# Designing a minibinder against a poly A polymerase head domain protein

The target was a poly A polymerase head domain-containing protein from Pseudorhodoferax soli, and the sequence used may represent just one domain. The site consisted largely of strands rich in hydrophobic residues, bordered by helices and loops.

Target sequence: MFRDEIGGSDENGYARLGGKGVHGDPFIDLKLFCHGDSGTPDALFGADFSLDVSHRDFACNSVYYDPINEVLIDPTGRGISDAEKMLLHVVCDPQLRRPASVGQVSLRYFKFLLRGFQPTAATRKAIEERFIPCLSALTDADRLGYIKRQIFGKLAASEHADAKARLEAAVKSCTVTGLWNECFEPICGEMCT

The starting design was a 63-residue minibinder that met this site with two strands, a helix and nearby loops.

Starting sequence: MKFPFSGPFFFEVRYTLPNGSTLNFFVYLNFSEPLTKKEFLELIERILERLFDFLDRRFYGRR

Predicted starting complex, target first:
């Protein structure tokens, strides 16, 4: 349980409790619901679950808990069942989000595939046609940073070769030609050497 | 210090489901008045204790 300490706050709609810059210290991030332009100076915040959901990635990541009434809130109607079935159903409209944010959803898609999730047919189509093209809106450093922190950084060094092979298989399962060689292989090759 | 947020906010919880999958969800908090740091920590501790008992019952059938 947390100590009586608040580490800081961020004008971008969150505050951190604990984690005073020491790696490994426990922390909680407190966040506001997002209603638009997440991750930018023009971000909008509020109390509407439906608007917040529209800025998430997948239904399985769009579940809330009301501690007063002690109930789970599932605005998409499928978030809990999708988590139980390990399904990915994309809930945002890429045309209503910044290209870099859409590109990041594409990286999260592959992260979840490595966890054993599978897309619905509609999600596979949407990811391949509407989200993956926005990977080019992320710099090499942004893609590298995400892959290092969110995929390889959670693994022991002995697991990196297998993780690379699994990521390669997941990326190549897409119908997008050349995606591995253009957006992933140069980055991932360096991490495994 | 008191939290400056007057509107709703949340924190993320990750819970392991019986199939080994992870449910990521957001504990919704809405205060009519700001809390002191001590009051907030005490509230979070109570919420987490009740929350995990609730989740265990909901997904694992424990009592």
């Amino acid at each position: 349980m947390f100590r009586d300490e608040i580490g800081g706050s961020d004008e971008n709609g969150y505050a951190r409790l604990g984690g005073k810059g020491v790696h490994g210290d426990p922390f909680i991030d407190l966040k506001l619901f997002c209603h638009g332009d997440s991750g930018t100076p023009d971000a909008l915040f509020g109390a509407d679950f439906s608007l917040d959901v529209s800025h998430r990635d997948f239904a399985c990541n769009s579940v809330y808990y009301d501690p007063i009434n002690e109930v789970l809130i599932d605005p998409t109607g499928r978030g809990i069942s999708d988590a139980e079935k390990m399904l990915l159903h994309v809930v945002c409209d890429p045309q209503l989000r910044r290209p870099a944010s859409v590109g990041q959803v594409s990286l999260r898609y592959f992260k979840f595939l490595l966890r054993g999730f599978q897309p619905t047919a509609a999600t596979r189509k949407a990811i391949e046609e509407r989200f993956i093209p926005c990977l080019s809106a992320l710099t090499d450093a942004d893609r590298l940073g995400y892959i290092k922190r969110q995929i390889f950084g959670k693994l022991a060094a002995s697991e990196h070769a297998d993780a690379k092979a699994r990521l390669e298989a997941a990326v190549k399962s897409c119908t997008v030609t050349g995606l591995w060689n253009e957006c992933f292989e140069p980055i991932c090759g360096e991490m495994c050497t | 210090m008191k939290f400056p947020f007057s509107g709703p906010f949340f924190f993320e919880v990750r819970y392991t489901l019986p199939n080994g999958s992870t449910l990521n969800f957001f504990v919704y908090l809405n205060f009519s008045e700001p809390l002191t740091k001590k009051e907030f920590l005490e509230l979070i501790e109570r919420i987490l204790e009740r929350l995990f008992d609730f989740l265990d019952r909901r997904f694992y059938g424990r009592r």

Each trial mutated the running best and was compared with it. All structures and binding effects here, however believable, were computed rather than measured.

## The beginning of the helix

Trial 1, K38→M, was computed to be neutral. Neither lysine nor methionine made lasting contact with the target from this position in the binder's helix, and lysine stayed.

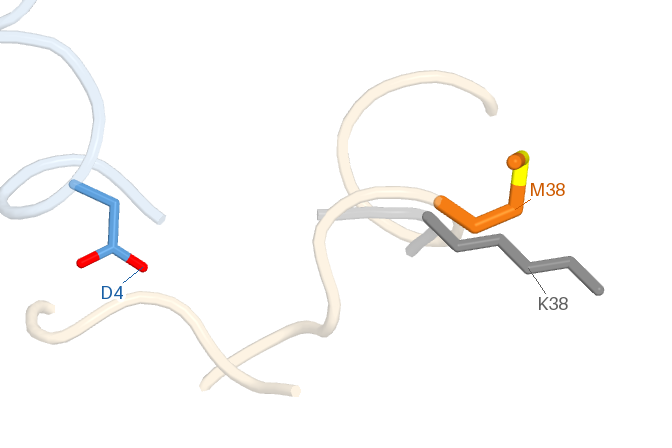
K38→M near target D4, with the old side chain in gray, the new one in orange and target residues in blue. Throughout, dashed lines are the polar contacts of just the one model drawn; only those that persist from model to model count as bonds in the text.

In trial 2, K37→E also made no appreciable computed difference. The lysine had rested against target D4, E5 and I6, whereas glutamate held no stable contact, plausibly because the acidic pair repelled it. Binder I44 meanwhile gained contact with target I28, perhaps offsetting the loss. The mutation was not kept.

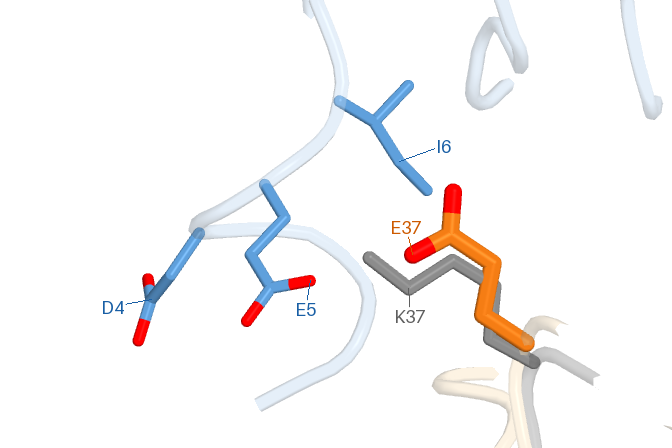
K37→E with target D4, E5 and I6.

## The strands and the neighboring helix

L29→V, in trial 3, was computed to be unfavorable. This leucine in the binder's second strand had only grazed target P67, and the shorter valine lost even that. So faint a contact hardly explained the result, although packing within the binder might have suffered.

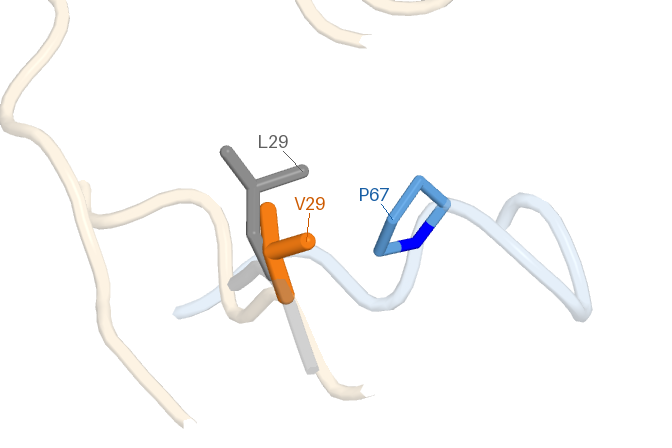
L29→V beside target P67.

Trial 4 made F11→Y in the first strand, and the computed effect was unfavorable. Both rings lay against target I28 and L30, and binder E12 gained a salt bridge to target K31. The added hydroxyl may have been costly among hydrophobic side chains, where it could lose water without finding a partner.

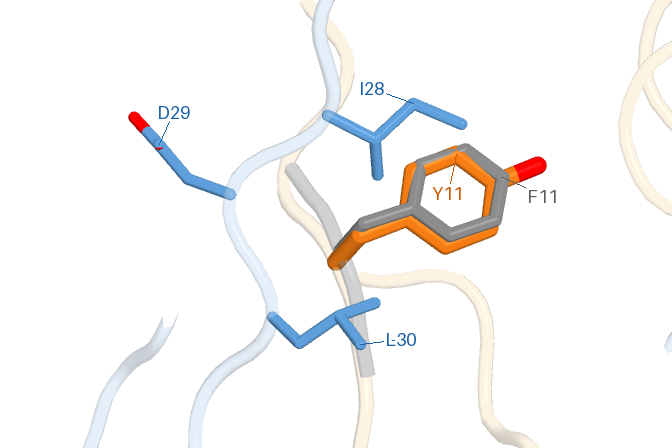
F11→Y with target I28, D29 and L30.

The helix mutation of trial 5, L51→I, was likewise computed to be unfavorable. Isoleucine preserved the contact with target Y65, but binder F3 came away from target L30. Moving the side chain's branch nearer the backbone may have altered how the binder sat. The starting design remained the running best.

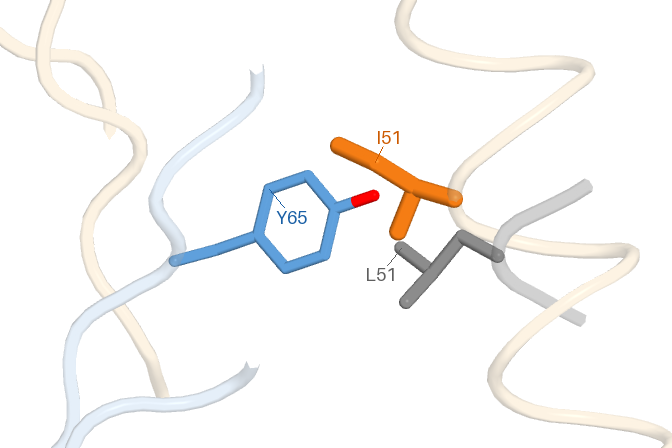
L51→I against target Y65.

## The connecting loop and the second strand

Trial 6, N19→T, was computed to be favorable and was carried forward. From the loop between the binder's strands, both asparagine and threonine formed a hydrogen bond to the backbone of target E84. The contacts therefore did not explain the gain.

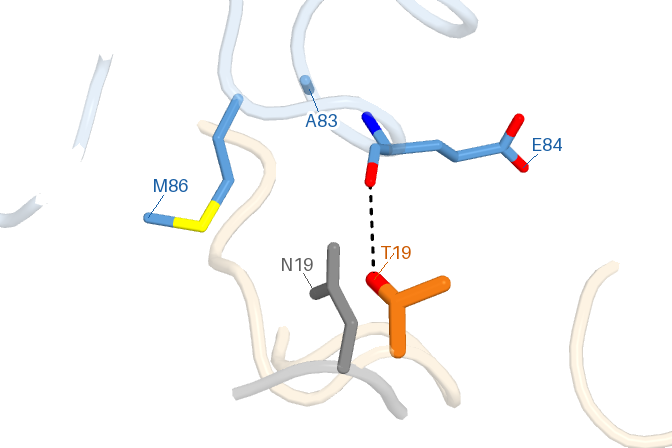
N19→T with target A83, E84 and M86.

For V27→I in trial 7, the computed effect was strongly unfavorable. Both side chains sat against target Y65 and P67, and binder F5 picked up contact with target L32. Position 27 lay between two binder residues whose backbones hydrogen-bonded to a target strand, so there may have been little freedom to accommodate an extra carbon.

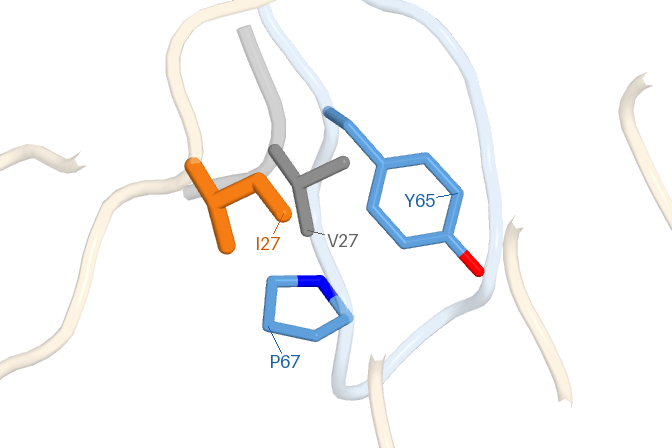
V27→I against target Y65 and P67.

Trial 8, L23→V, was also computed to be strongly unfavorable. Leucine had nestled against target V63 and A83, while valine only brushed target C60, A83 and F117. Binder T19 and S21 lost their hydrogen bonds to the backbone of target E84 and A83, respectively, and binder L17 left target E84. New contacts from binder P4, S21 and K37 did not compensate. Leucine's reach probably helped seat the whole loop, and it was retained.

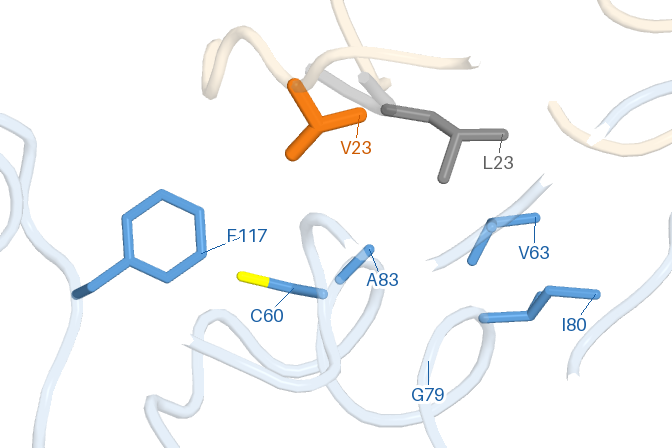
L23→V among target C60, V63, I80, A83 and F117.

Trial 9 combined F25→V + Y28→I and was computed to be favorable. Binder position 25 gave up target V63 and L72 but kept target Y65. At binder position 28, isoleucine preserved the contact with target F33 and the backbone hydrogen bond to target Y65, while adding target F49 and Y64. Binder P8, F26 and L55 also gained contacts with target F33, N61 and L72, respectively.

Valine and isoleucine both suit strands, and isoleucine may have fitted the aromatic cluster better, but neither mutation was tested alone. Both entered the running best.

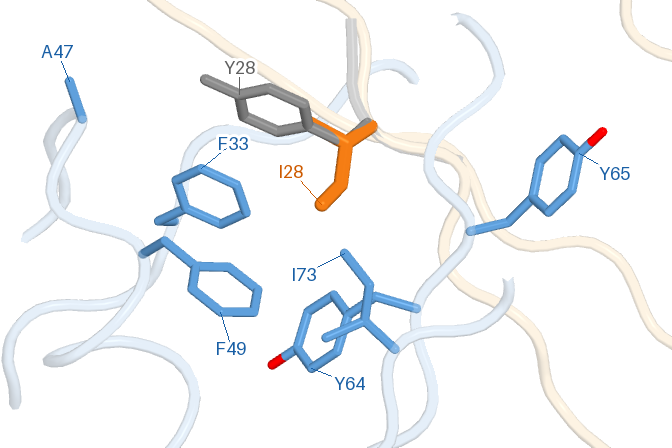
Y28→I among target F33, F49, Y64 and Y65.

## The first strand and the end of the helix

In trial 10, F9→Q was computed to be neutral and was not adopted. Phenylalanine had covered target L30 and L32, whereas glutamine only skimmed target residues 30 to 33. Binder K37 gained packing with target D4 and I6 and a hydrogen bond to that aspartate's backbone, which may have balanced the loss.

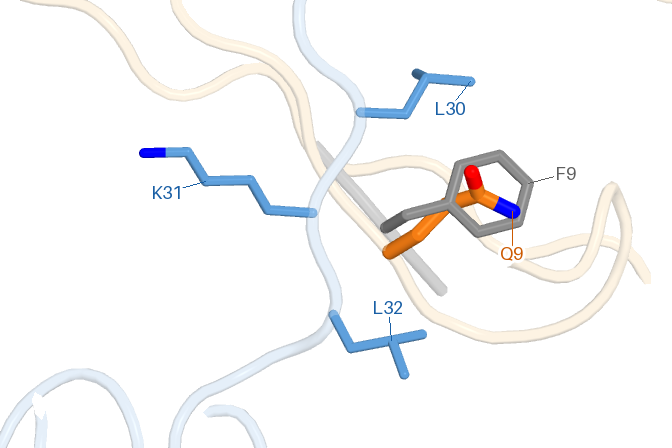
F9→Q with target L30, K31 and L32.

R58→K, in trial 11, left the prediction essentially unchanged. A glancing contact with target I80 gave way to packing against target L72. Both residues offer a positive charge on a long, flexible chain, which may have made them interchangeable here. Arginine stayed.

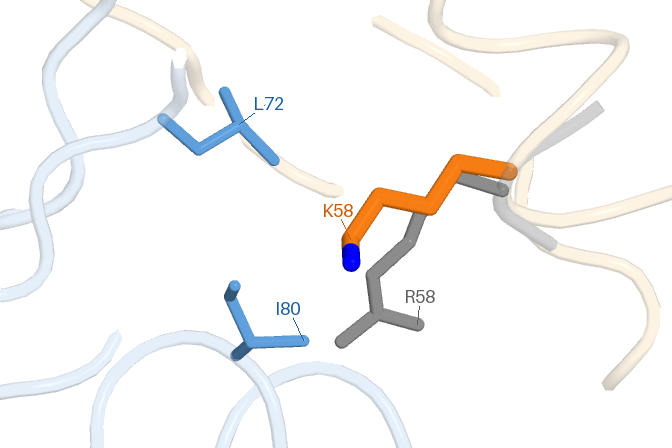
R58→K near target L72 and I80.

Trial 12 paired F10→Q + T19→N, with a neutral computed result. Glutamine kept the backbone pairing with target K31 and the packing against target K31 and F33. It traded packing against target L32 for a hydrogen bond to that residue's backbone, and added hydrogen bonds to target D52 and R56. The restored asparagine bonded to the backbone of target E84, which threonine by then only grazed. Since threonine had earlier been preferred, opposing effects might have canceled. Neither mutation was kept.

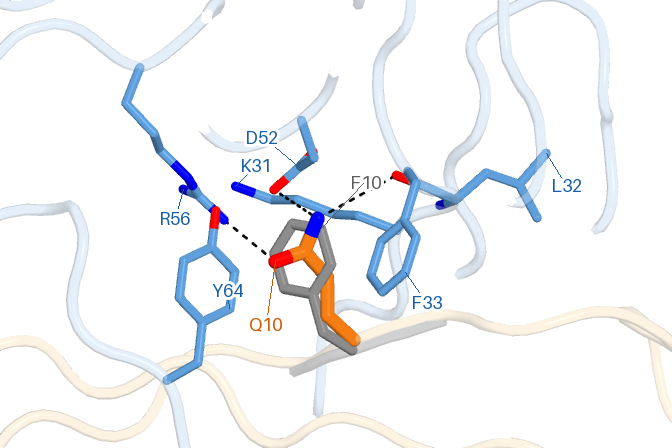
F10→Q with target K31, L32, F33, D52 and R56.

## The face of the helix and its surroundings

L41→F + L55→Q, in trial 13, was computed to be neutral. Binder L41 had scarcely reached target L17, while phenylalanine settled against target L17 and I28. Farther along the helix, glutamine lost leucine's contact with target L72. Other contacts shifted both ways, including binder V25 gaining target L72 and binder F54 losing target Y65. Gains and losses may have evened out, and the running best stood.

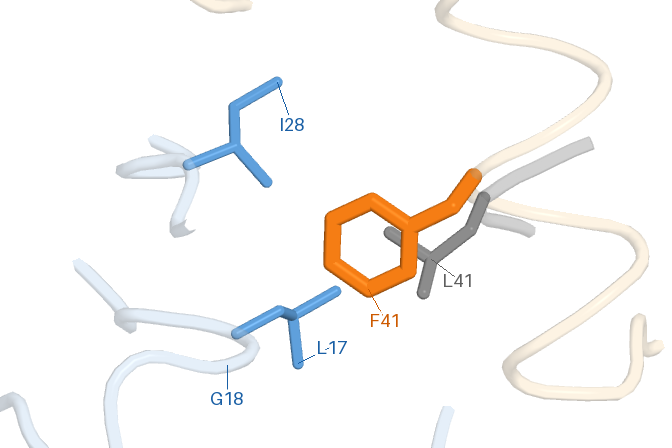
L41→F with target L17, G18 and I28.

Trial 14, L41→R + F54→V, also had a neutral computed effect. Arginine lost the faint contact with target L17. Binder F54 had lain against target Y65 and L72, but valine only brushed target Y65 and E70. Binder V27 and F59 lost target P67 and L72, respectively, while binder R50 added packing with target E70. The contacts did not explain why these losses were tolerated, and the pair was not kept.

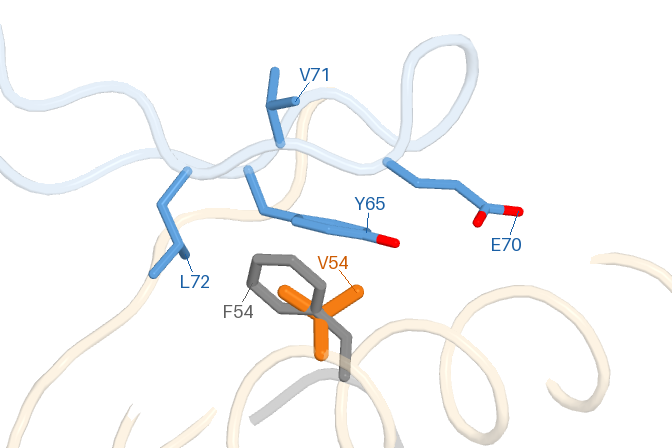
F54→V with target Y65, E70, V71 and L72.

In trial 15, F26→N + R50→H was computed to be neutral. Asparagine retained the backbone hydrogen bonds with target V63 and Y65 and the packing against target Y64. In place of the ring's packing with target R56 and N61, it hydrogen-bonded to target R56 and the backbone of target N61 and V63. Histidine lost the salt bridge to target E70, binder E12 gained one to target K31, and binder N24 lost its hydrogen bond to target N61. Polar contacts seemed able to substitute for the ring, but neither mutation was carried forward.

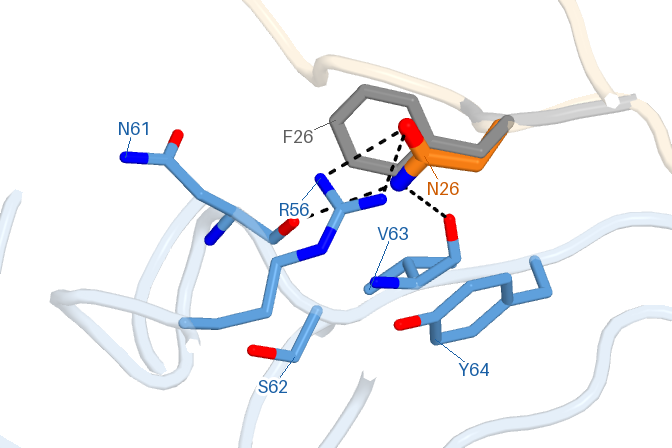
F26→N with target R56, N61, S62, V63 and Y64.

Trial 16 made F3→V + F40→L, and the computed outcome was neutral. In the binder's opening loop, valine lost phenylalanine's contacts with target L17 and L30. In the helix, leucine still covered those same residues, and binder F9 gained target F2. This overlapping coverage may have made the loop's ring dispensable. The running best was unchanged.

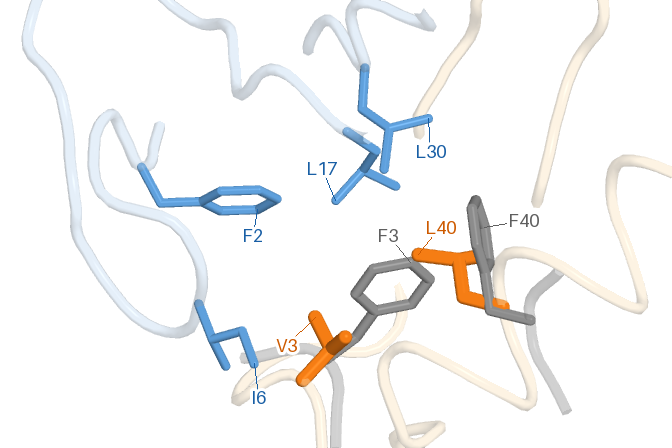
F3→V + F40→L with target F2, I6, L17 and L30.

## The interface as a whole

The best design came from trial 9 and carried N19→T + F25→V + Y28→I. Together these mutations were computed to be strongly favorable relative to the start, and the interface was predicted with confidence.

Final sequence: MKFPFSGPFFFEVRYTLPTGSTLNVFVILNFSEPLTKKEFLELIERILERLFDFLDRRFYGRR

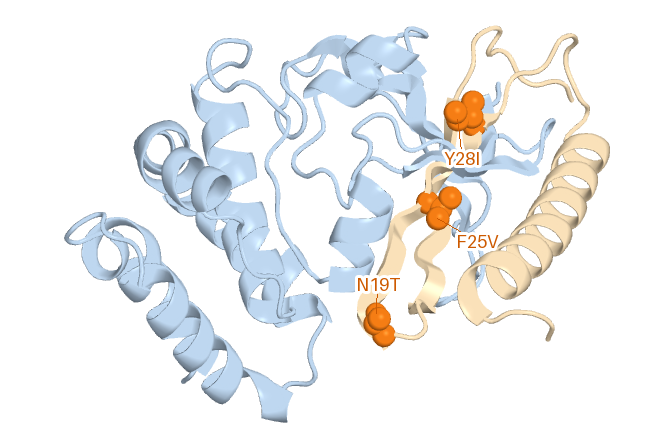
The final complex, with the target in pale blue, the binder in pale orange and side chains that differ from the start as orange spheres.

The predictions favored a binder that paired its backbone with two target strands, through binder position 10 at target K31 and binder positions 26 and 28 at target V63 and Y65. Around that pairing they favored precisely sized hydrophobic side chains: leucine at binder 23 against target V63, valine at 27 against target Y65 and P67, and valine at 25 together with isoleucine at 28 on the target's aromatic residues. The binder's F11, L51 and T19 were also preferred to the single substitutions compared with them.

Polar amides were tolerated at binder 9 and, within paired mutations, at 10, 26 and 55. The changes to avoid, according to the predictions, were above all isoleucine at binder 27 and valine at 23, followed by tyrosine at 11, valine at 29 and isoleucine at 51. All five were chemically conservative, suggesting that exact fit mattered at these positions more than general side-chain character.